The target is the DUF309 domain protein YpuF from Rhodobacterales, possibly just one domain of it: MTPTHAHIPGRTPRHPEGAFDAIRDSVRAGTDIQSLAASQAFRIGLDWLDTGYCWEAHEVLEPVWMACPDGGAERALVQALIQIANARLKTAMNQPRAAARLRAAAADLLDRAEALGGPMVMGQRIGAWRDSLAHSG

The starting binder is a nanobody: QVQLVESGGGLVQAGGSLRLSCVVSGSIEGVISMGWYRQAPGKQRELVAAINSKGKTFYVDSVKGRFTISKDNAKKTVYLQMNSLKPEDTADYFCNLRLKRRGYIEVWGQGTQVTVSS

Predicted starting complex, target first:
Amino acid sequence: MTPTHAHIPGRTPRHPEGAFDAIRDSVRAGTDIQSLAASQAFRIGLDWLDTGYCWEAHEVLEPVWMACPDGGAERALVQALIQIANARLKTAMNQPRAAARLRAAAADLLDRAEALGGPMVMGQRIGAWRDSLAHSG
Amino acid sequence: QVQLVESGGGLVQAGGSLRLSCVVSGSIEGVISMGWYRQAPGKQRELVAAINSKGKTFYVDSVKGRFTISKDNAKKTVYLQMNSLKPEDTADYFCNLRLKRRGYIEVWGQGTQVTVSS
Repeated sequence: MTPTHAHIPGRTPRHPEGAFDAIRDSVRAGTDIQSLAASQAFRIGLDWLDTGYCWEAHEVLEPVWMACPDGGAERALVQALIQIANARLKTAMNQPRAAARLRAAAADLLDRAEALGGPMVMGQRIGAWRDSLAHSG
Repeated sequence: QVQLVESGGGLVQAGGSLRLSCVVSGSIEGVISMGWYRQAPGKQRELVAAINSKGKTFYVDSVKGRFTISKDNAKKTVYLQMNSLKPEDTADYFCNLRLKRRGYIEVWGQGTQVTVSS
């Protein structure tokens, strides 16, 4: 599933209200971790992050983040992914200082996720995401 | 049945030190990580430090350089060395264990109170 466009605030149109509700509603409060990792919201959120739909990835990852248990490895990971989405969006908006701060926040969250959950959390290799931040410079 | 027993809390003056211990009762097979959380009155429980089975550590910014987490697998114990204590460190401190058997299991201790007086 592909958004009609990548939303870049100030440059491209906003999406209609509710445009991603079907994906967002694939998770809800009380969803267990295995189900969250397999959810449409998580899988599509990762795909959209990889393919440049950064604002959209944030939107669909947010309910995954909200459903993760407080203080756990999975919440730290999903929060890191959201911060990566936010950093890439700031880069697209030509805001490199904000992007750098968000990458640093993401790196800290990845370290937290790894210390709590080991090198792989929700099927994601923490080291790979950390390496992606270093290459962004 | 895995249980966690914390010890080492108490009253200490600002600038002082305490060492918390958390002993695991039962099997530690499948351990992913151990950690310390704290909860001050009126606040949410927050992570302080964690150590995973590979020895990777994490510290929240407010305790970096002052607190050290370590483990002794033979004794099934995790420690939190707390140096240069501040009144802001006053809280109930809870040991946490995460492990994987059939599924993911999280175990909490009963907590140990740390009070730092000015």

In the starting model, the nanobody lies against a target helix that includes Asp108 through Gly117. Binder Lys56 forms salt bridges with target Asp111 and Glu114, and binder Phe58 rests on Asp108, Asp111 and Arg112. Further along the helix, binder Ala50 touches Ala115 and Leu116, Ser33 hydrogen-bonds to the Leu116 backbone, and Ile32 meets Gly117. Away from the helix, binder Arg98 pairs with target Glu74.

Residues are numbered sequentially along each chain, not by an antibody scheme, and CDR1, CDR2 and CDR3 are the nanobody's variable loops. All structures and outcomes here are computed, and no affinity has been measured. Each mutant is built on the running best and compared with it, beginning with the starting design.

## Mutant 1: positions 32 and 50

Isoleucine 32 in CDR1 changes to leucine, and alanine 50 in CDR2 to valine. Predicted binding is greatly reduced, so the starting design stays.

The mutant has no reliable docked position, which leaves only the old contacts to reason from. Ile32 sits against target Gly117, and Ala50 against Ala115 and Leu116. Both substitutions keep a hydrophobic side chain, but leucine moves the branch point and valine adds two methyl groups. Either could upset a close fit.

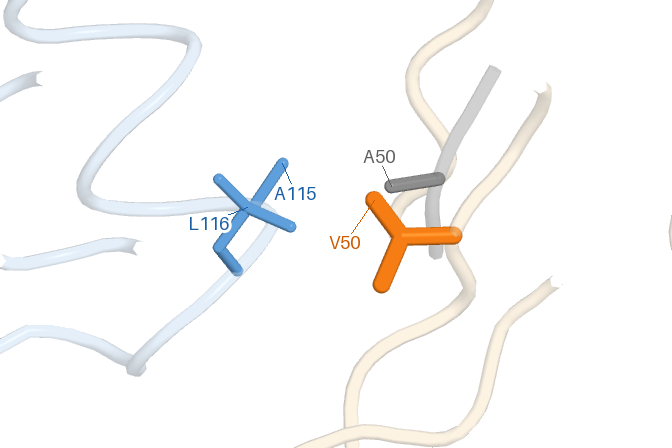
Alanine 50 to valine beside target Ala115 and Leu116, with the old side chain gray, the new one orange and target residues blue. Each close-up shows one of several predicted models, with close polar atoms joined by dashes; a bond that most other predictions lack is treated as absent in the text.

## Mutant 2: positions 32, 52 and 58

Isoleucine 32 again becomes leucine, while in CDR2 asparagine 52 goes to proline and phenylalanine 58 to tryptophan. The result is a large reduction in predicted binding, and the mutant is dropped.

No dependable complex emerges. In the running best, Asn52 hydrogen-bonds to the backbone of target Glu114 and touches Ala115. Proline cannot donate a hydrogen bond and restricts the loop's shape, while tryptophan needs more room on the helix than Phe58. The damage could come from any of the three substitutions.

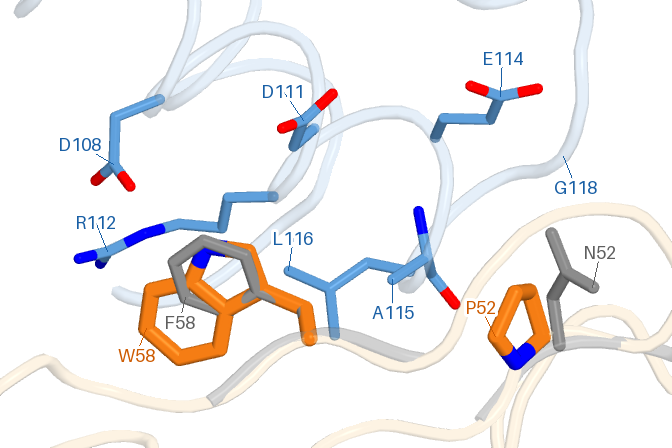
Phenylalanine 58 to tryptophan and asparagine 52 to proline, laid onto the earlier pose near target Asp111, Arg112, Glu114 and Ala115.

## Mutant 3: positions 51 and 58

Within CDR2, isoleucine 51 becomes leucine and phenylalanine 58 becomes serine. Predicted binding is sharply reduced, and neither is kept.

The model cannot place this binder with confidence. Ile51 only grazes target Ala115, whereas Phe58 covers Asp108, Asp111 and Arg112. Charged side chains have nonpolar stems on which a ring can rest, and serine is too small to cover them. That makes position 58 the likelier cause.

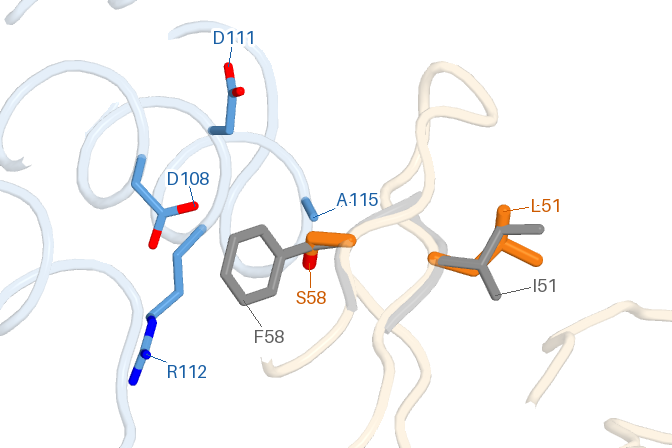
Phenylalanine 58 to serine and isoleucine 51 to leucine, laid onto the earlier pose beside target Asp108, Asp111, Arg112 and Ala115.

## Mutant 4: positions 56 and 58

This CDR2 mutant changes lysine 56 to arginine and phenylalanine 58 to leucine. It too has greatly reduced predicted binding and is set aside.

Its placement is uncertain. Lys56 pairs with target Asp111 and Glu114 but also lies near the positive Arg130, so a bulkier cation may be awkward there. Leucine keeps the hydrophobic character of Phe58 without its broad, flat face. The two effects cannot be separated.

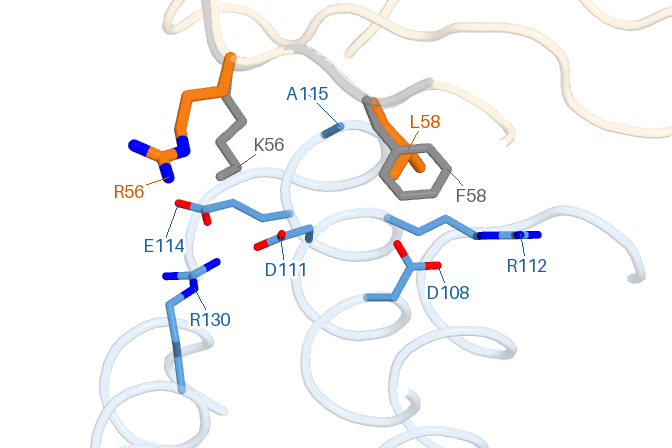
Lysine 56 to arginine and phenylalanine 58 to leucine, laid onto the earlier pose near target Asp111, Arg112, Glu114 and Arg130.

## Mutant 5: positions 98 and 100

In CDR3, arginine 98 is changed to leucine and lysine 100 to serine. Predicted binding is reduced by a wide margin, leaving the running best as it is.

No convincing pose is found. Leucine cannot reproduce the salt bridge from Arg98 to target Glu74. Since Lys100 has no steady contact to lose, suspicion falls mainly on position 98.

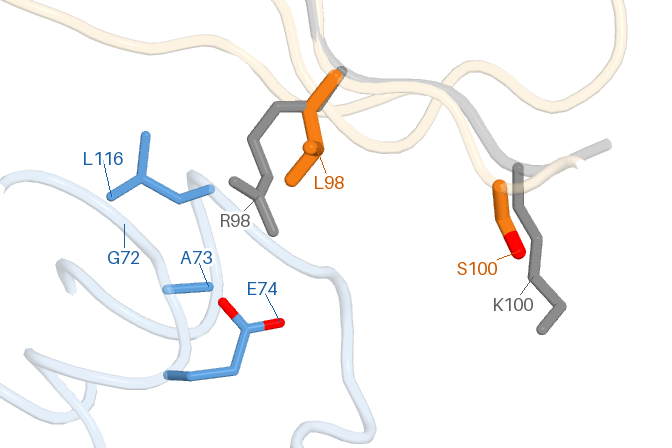
Arginine 98 to leucine and lysine 100 to serine, laid onto the earlier pose near target Glu74 and Leu116.

## Mutant 6: positions 29, 98 and 106

Glutamate 29 in CDR1 becomes aspartate, and in CDR3 arginine 98 becomes leucine and glutamate 106 becomes glutamine. Once more predicted binding is heavily reduced, and nothing carries forward.

The complex is again unresolved. Neither glutamate touches the target consistently in the running best. Leu98 has now fared badly with different companions, which strengthens the inference that this position needs a positive charge or a hydrogen-bond donor.

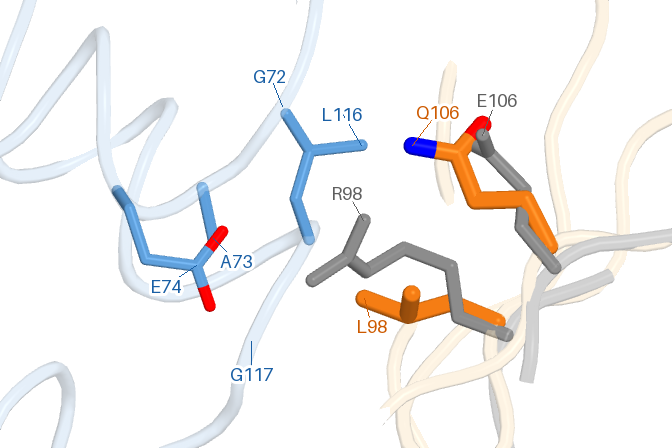
Arginine 98 to leucine and glutamate 106 to glutamine, laid onto the earlier pose near target Glu74, Leu116 and Gly117.

## Mutant 7: positions 100 and 101

Two CDR3 neighbors change: lysine 100 to asparagine and arginine 101 to asparagine. Predicted binding is improved, and this mutant becomes the running best.

Neither position holds a steady target contact before or after, yet the nanobody shifts. Binder Ile32 gains contact with target Gly118, and framework Gln44 hydrogen-bonds to the backbone of Met66 and Ala67. Meanwhile binder Tyr37 loses its hydrogen bond to Gly71, Leu47 leaves Arg112, and Ala50 leaves Ala115. Removing positive charge may alter the loop's shape or its electrostatics, but the contacts do not establish why.

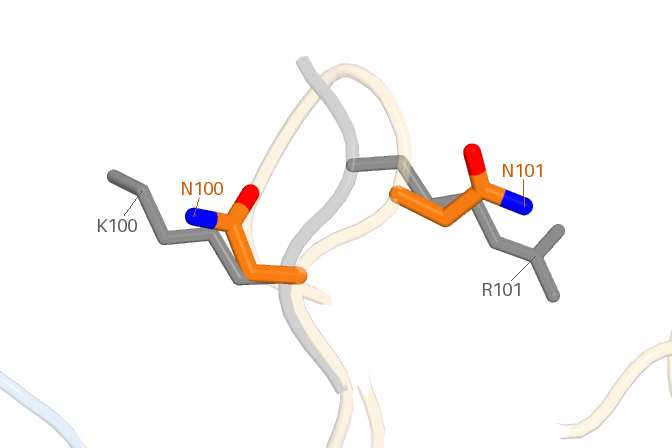
Lysine 100 to asparagine and arginine 101 to asparagine, with the old binder laid onto the new pose and no target residue close enough to draw.

## Mutant 8: positions 99 and 104

Also in CDR3, leucine 99 goes to isoleucine and tyrosine 104 to phenylalanine. Here predicted binding is reduced, so the pair is not retained.

Position 99 has no stable contact in either form, and Phe104 lies on target Pro119 and Met120 just as tyrosine does. Elsewhere, binder Gln44 loses its packing against Pro69. The substituted residues' own contacts do not explain the decline.

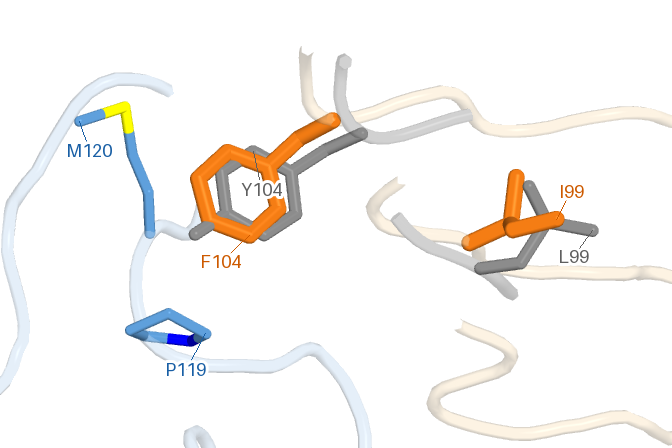
Tyrosine 104 to phenylalanine and leucine 99 to isoleucine, with target Pro119 and Met120.

## Mutant 9: positions 98 and 104

Arginine 98 becomes lysine, and tyrosine 104 again becomes phenylalanine. This combination gives improved predicted binding and takes over as the running best.

The pose shifts again. In place of the salt bridge to target Glu74, Lys98 rests on Leu116 and hydrogen-bonds to its backbone. Carbonyls at the end of a helix often lack partners, which may suit lysine's amino group. Phe104 moves from Pro119 and Met120 to Gly118 and Pro119, a loop surface that a ring can approach closely. Binder Ser33 transfers its hydrogen bond from the Leu116 backbone to that of Ala115, and Ile32 leaves Gly117 and Gly118 for Glu114.

Phe104 also appears in mutant 8, so it does not guarantee a gain. Lys98 may be responsible, or the two may work together.

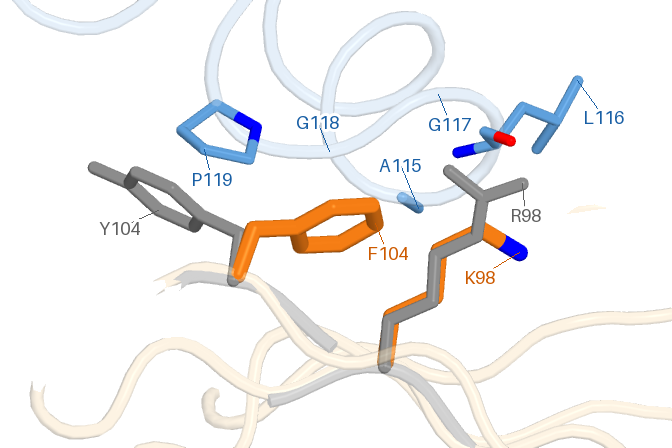
Arginine 98 to lysine and tyrosine 104 to phenylalanine near target Leu116, Gly118 and Pro119, with the old binder laid onto the new pose.

## Mutant 10: positions 32, 58 and 59

Isoleucine 32 and phenylalanine 58 each change to leucine, and tyrosine 59 in CDR2 changes to arginine. Predicted binding is greatly reduced, and mutant 9 stays.

No trustworthy pose remains. In the running best, Ile32 touches target Glu114 and Pro119, Phe58 covers Asp111, Arg112 and Ala115, and the Tyr59 backbone hydrogen-bonds to Arg112. Arginine could make the same backbone bond but adds positive charge near Arg112. Both leucines also appear in earlier mutants that fared poorly, so the cause is ambiguous.

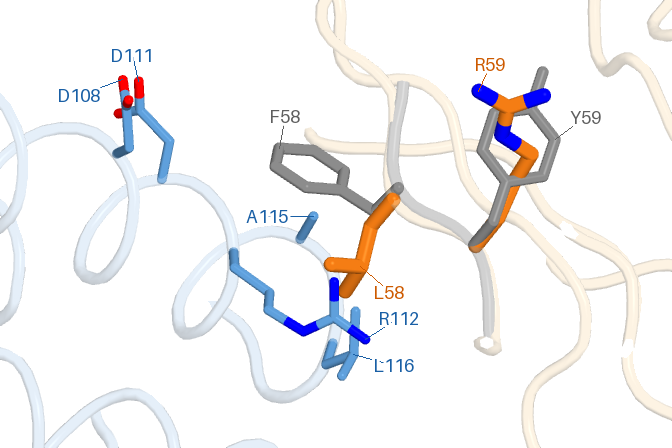
Phenylalanine 58 to leucine and tyrosine 59 to arginine, laid onto the earlier pose beside target Asp111, Arg112 and Ala115.

## Mutant 11: positions 50 and 58

Alanine 50 is changed to leucine and phenylalanine 58 to aspartate. A large reduction in predicted binding follows, and both are discarded.

Some new contacts look attractive. Leu50 packs against target Ala115 and Leu116, where alanine only brushes Leu116. Asp58 trades the ring's packing for a salt bridge with Arg112, and binder Lys54 pairs with Asp111. However, binder Lys56 loses its bridge to Asp111, and the hydrogen bonds from Tyr59 to Arg112 and from Lys98 to Leu116 disappear. The new charge pairs apparently cannot make up for these losses.

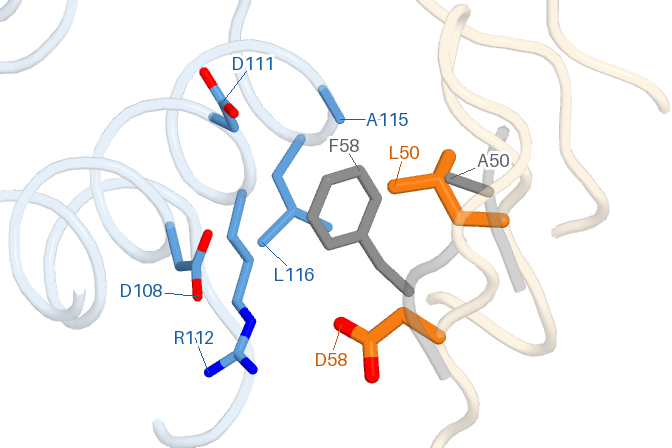
Phenylalanine 58 to aspartate and alanine 50 to leucine, with target Asp111, Arg112, Ala115 and Leu116.

## Mutant 12: positions 58 and 104

Phenylalanine 58 goes to isoleucine and phenylalanine 104 to leucine. Predicted binding is steeply reduced, so the running best stands.

The binder cannot be docked reliably. This mutant removes both the ring on the target helix and the ring on Gly118 and Pro119. As both replacements are hydrophobic, flat shape or size probably matters at one or both positions.

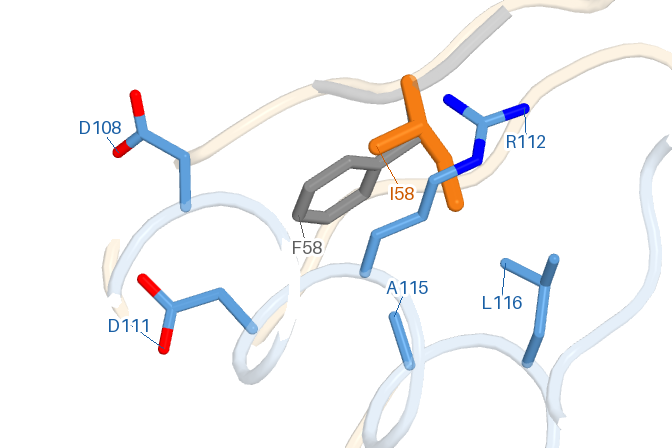
Phenylalanine 58 to isoleucine, laid onto the earlier pose beside target Asp111, Arg112 and Ala115.

## Mutant 13: positions 58 and 104

This time phenylalanine 58 becomes tryptophan and phenylalanine 104 becomes glutamine. The mutant shows much reduced predicted binding and is not carried forward.

Trp58 covers the same target residues as phenylalanine, but the neighboring Tyr59 backbone loses its hydrogen bond to Arg112. The polar, flexible Gln104 makes no lasting contact, although binder Ile32 and Lys98 now reach Gly118. Losing the ring at 104 and enlarging the one at 58 may both contribute.

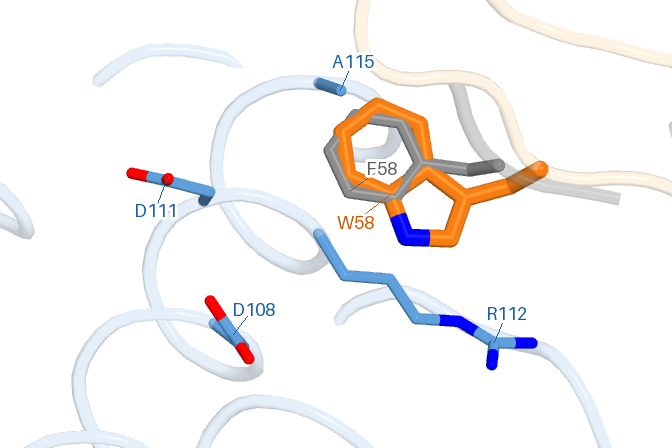
Phenylalanine 58 to tryptophan, with target Asp108, Asp111, Arg112 and Ala115.

## Mutant 14: positions 50 and 104

Alanine 50 changes to valine and phenylalanine 104 to tryptophan. Predicted binding is reduced, and mutant 9 remains the running best.

Val50 now touches target Ala115, and Trp104 adds Gly117 to its contacts with Gly118 and Pro119. Yet the bond between binder Tyr59 and Arg112 is lost again, and binder Lys54 comes near the like-charged Arg130. The extra bulk may nudge the nanobody out of position.

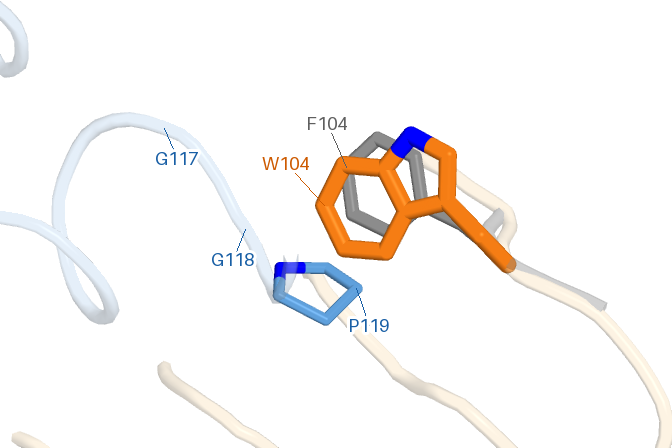
Phenylalanine 104 to tryptophan, with target Gly117, Gly118 and Pro119.

## Mutant 15: positions 29, 59 and 99

Glutamate 29 becomes serine, tyrosine 59 becomes phenylalanine, and leucine 99 becomes isoleucine. With these, predicted binding is improved, and all three enter the running best.

Positions 29 and 99 still have no steady target contact. Phe59 keeps the hydrogen bond to target Arg112, as expected for a bond made by the backbone. The contacts do not account for the gain, and no single substitution can be credited. Ile99, also present in mutant 8, is at least tolerated here.

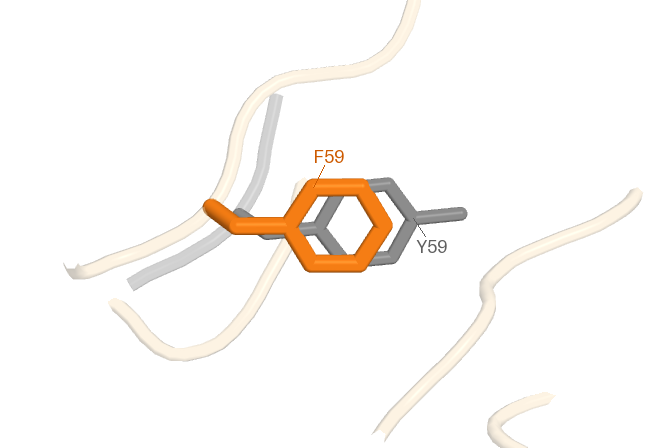
Tyrosine 59 to phenylalanine, with no target residue close enough to draw.

## Mutant 16: positions 59 and 98

Phenylalanine 59 returns to tyrosine, and lysine 98 changes to serine. Predicted binding is greatly reduced, and neither substitution is kept.

The model finds no secure pose. Tyr59 supports the bond to target Arg112 in mutant 9, so Ser98 is the stronger suspect. Serine is uncharged and probably too short to lie along Leu116 and reach its backbone as lysine does.

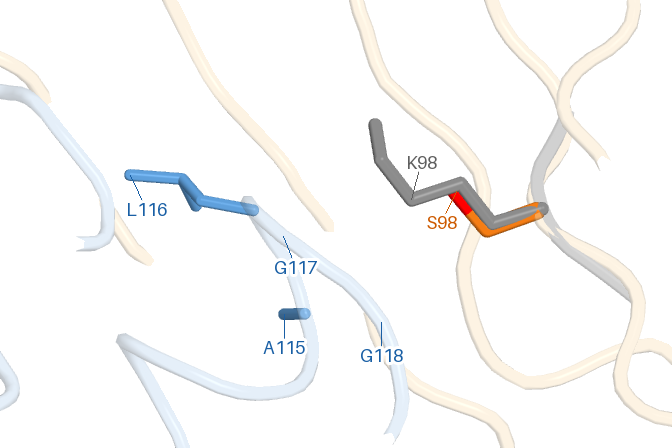
Lysine 98 to serine, laid onto the earlier pose near target Ala115, Leu116, Gly117 and Gly118.

## The overall best

Mutant 15 is the best design, with a confidently modelled interface and predicted binding greatly improved over the start. It carries Ser29, Phe59, Lys98, Ile99, Asn100, Asn101 and Phe104.

Its sequence is: QVQLVESGGGLVQAGGSLRLSCVVSGSISGVISMGWYRQAPGKQRELVAAINSKGKTFFVDSVKGRFTISKDNAKKTVYLQMNSLKPEDTADYFCNLKINNRGFIEVWGQGTQVTVSS

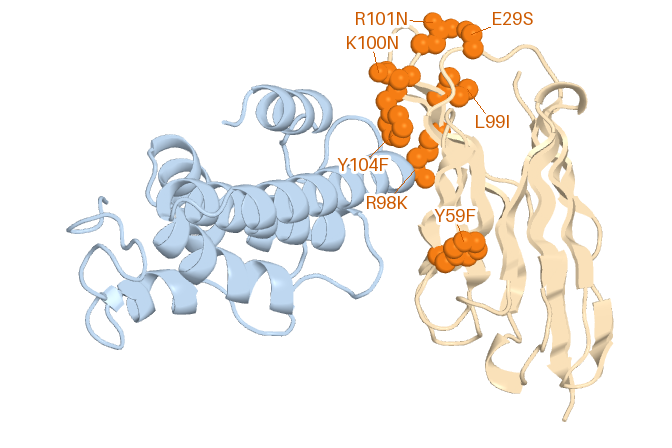
The final complex, with the target pale blue, the binder pale orange and side chains that differ from the start as orange spheres.

## What this target wants

The predictions favor a binder that follows the target helix from Asp108 onto the loop at Gly118 and Pro119. On the binder, they favor phenylalanine at 58 over Asp111, Arg112 and Ala115, with the backbone of residue 59 bonded to Arg112. They also favor a long, positive lysine at 98 against Leu116, together with a phenylalanine ring at 104 on the loop.

Binder Lys56 supplies positive charge for Asp108 and Asp111, and Ser33 offers a small polar group to the Ala115 backbone. Ile32 packs against Glu114, and Leu47 against Leu116. Just outside the interface, the models prefer the neutral asparagine pair at 100 and 101.

The predictions argue against replacing Phe58, enlarging Ala50, putting leucine at 32, using leucine or serine at 98, or giving up the ring at 104. Since every mutant combines substitutions, these are inferences from patterns. Added bulk or a new salt bridge is not favored when it comes with the loss of the backbone hydrogen bonds along the helix.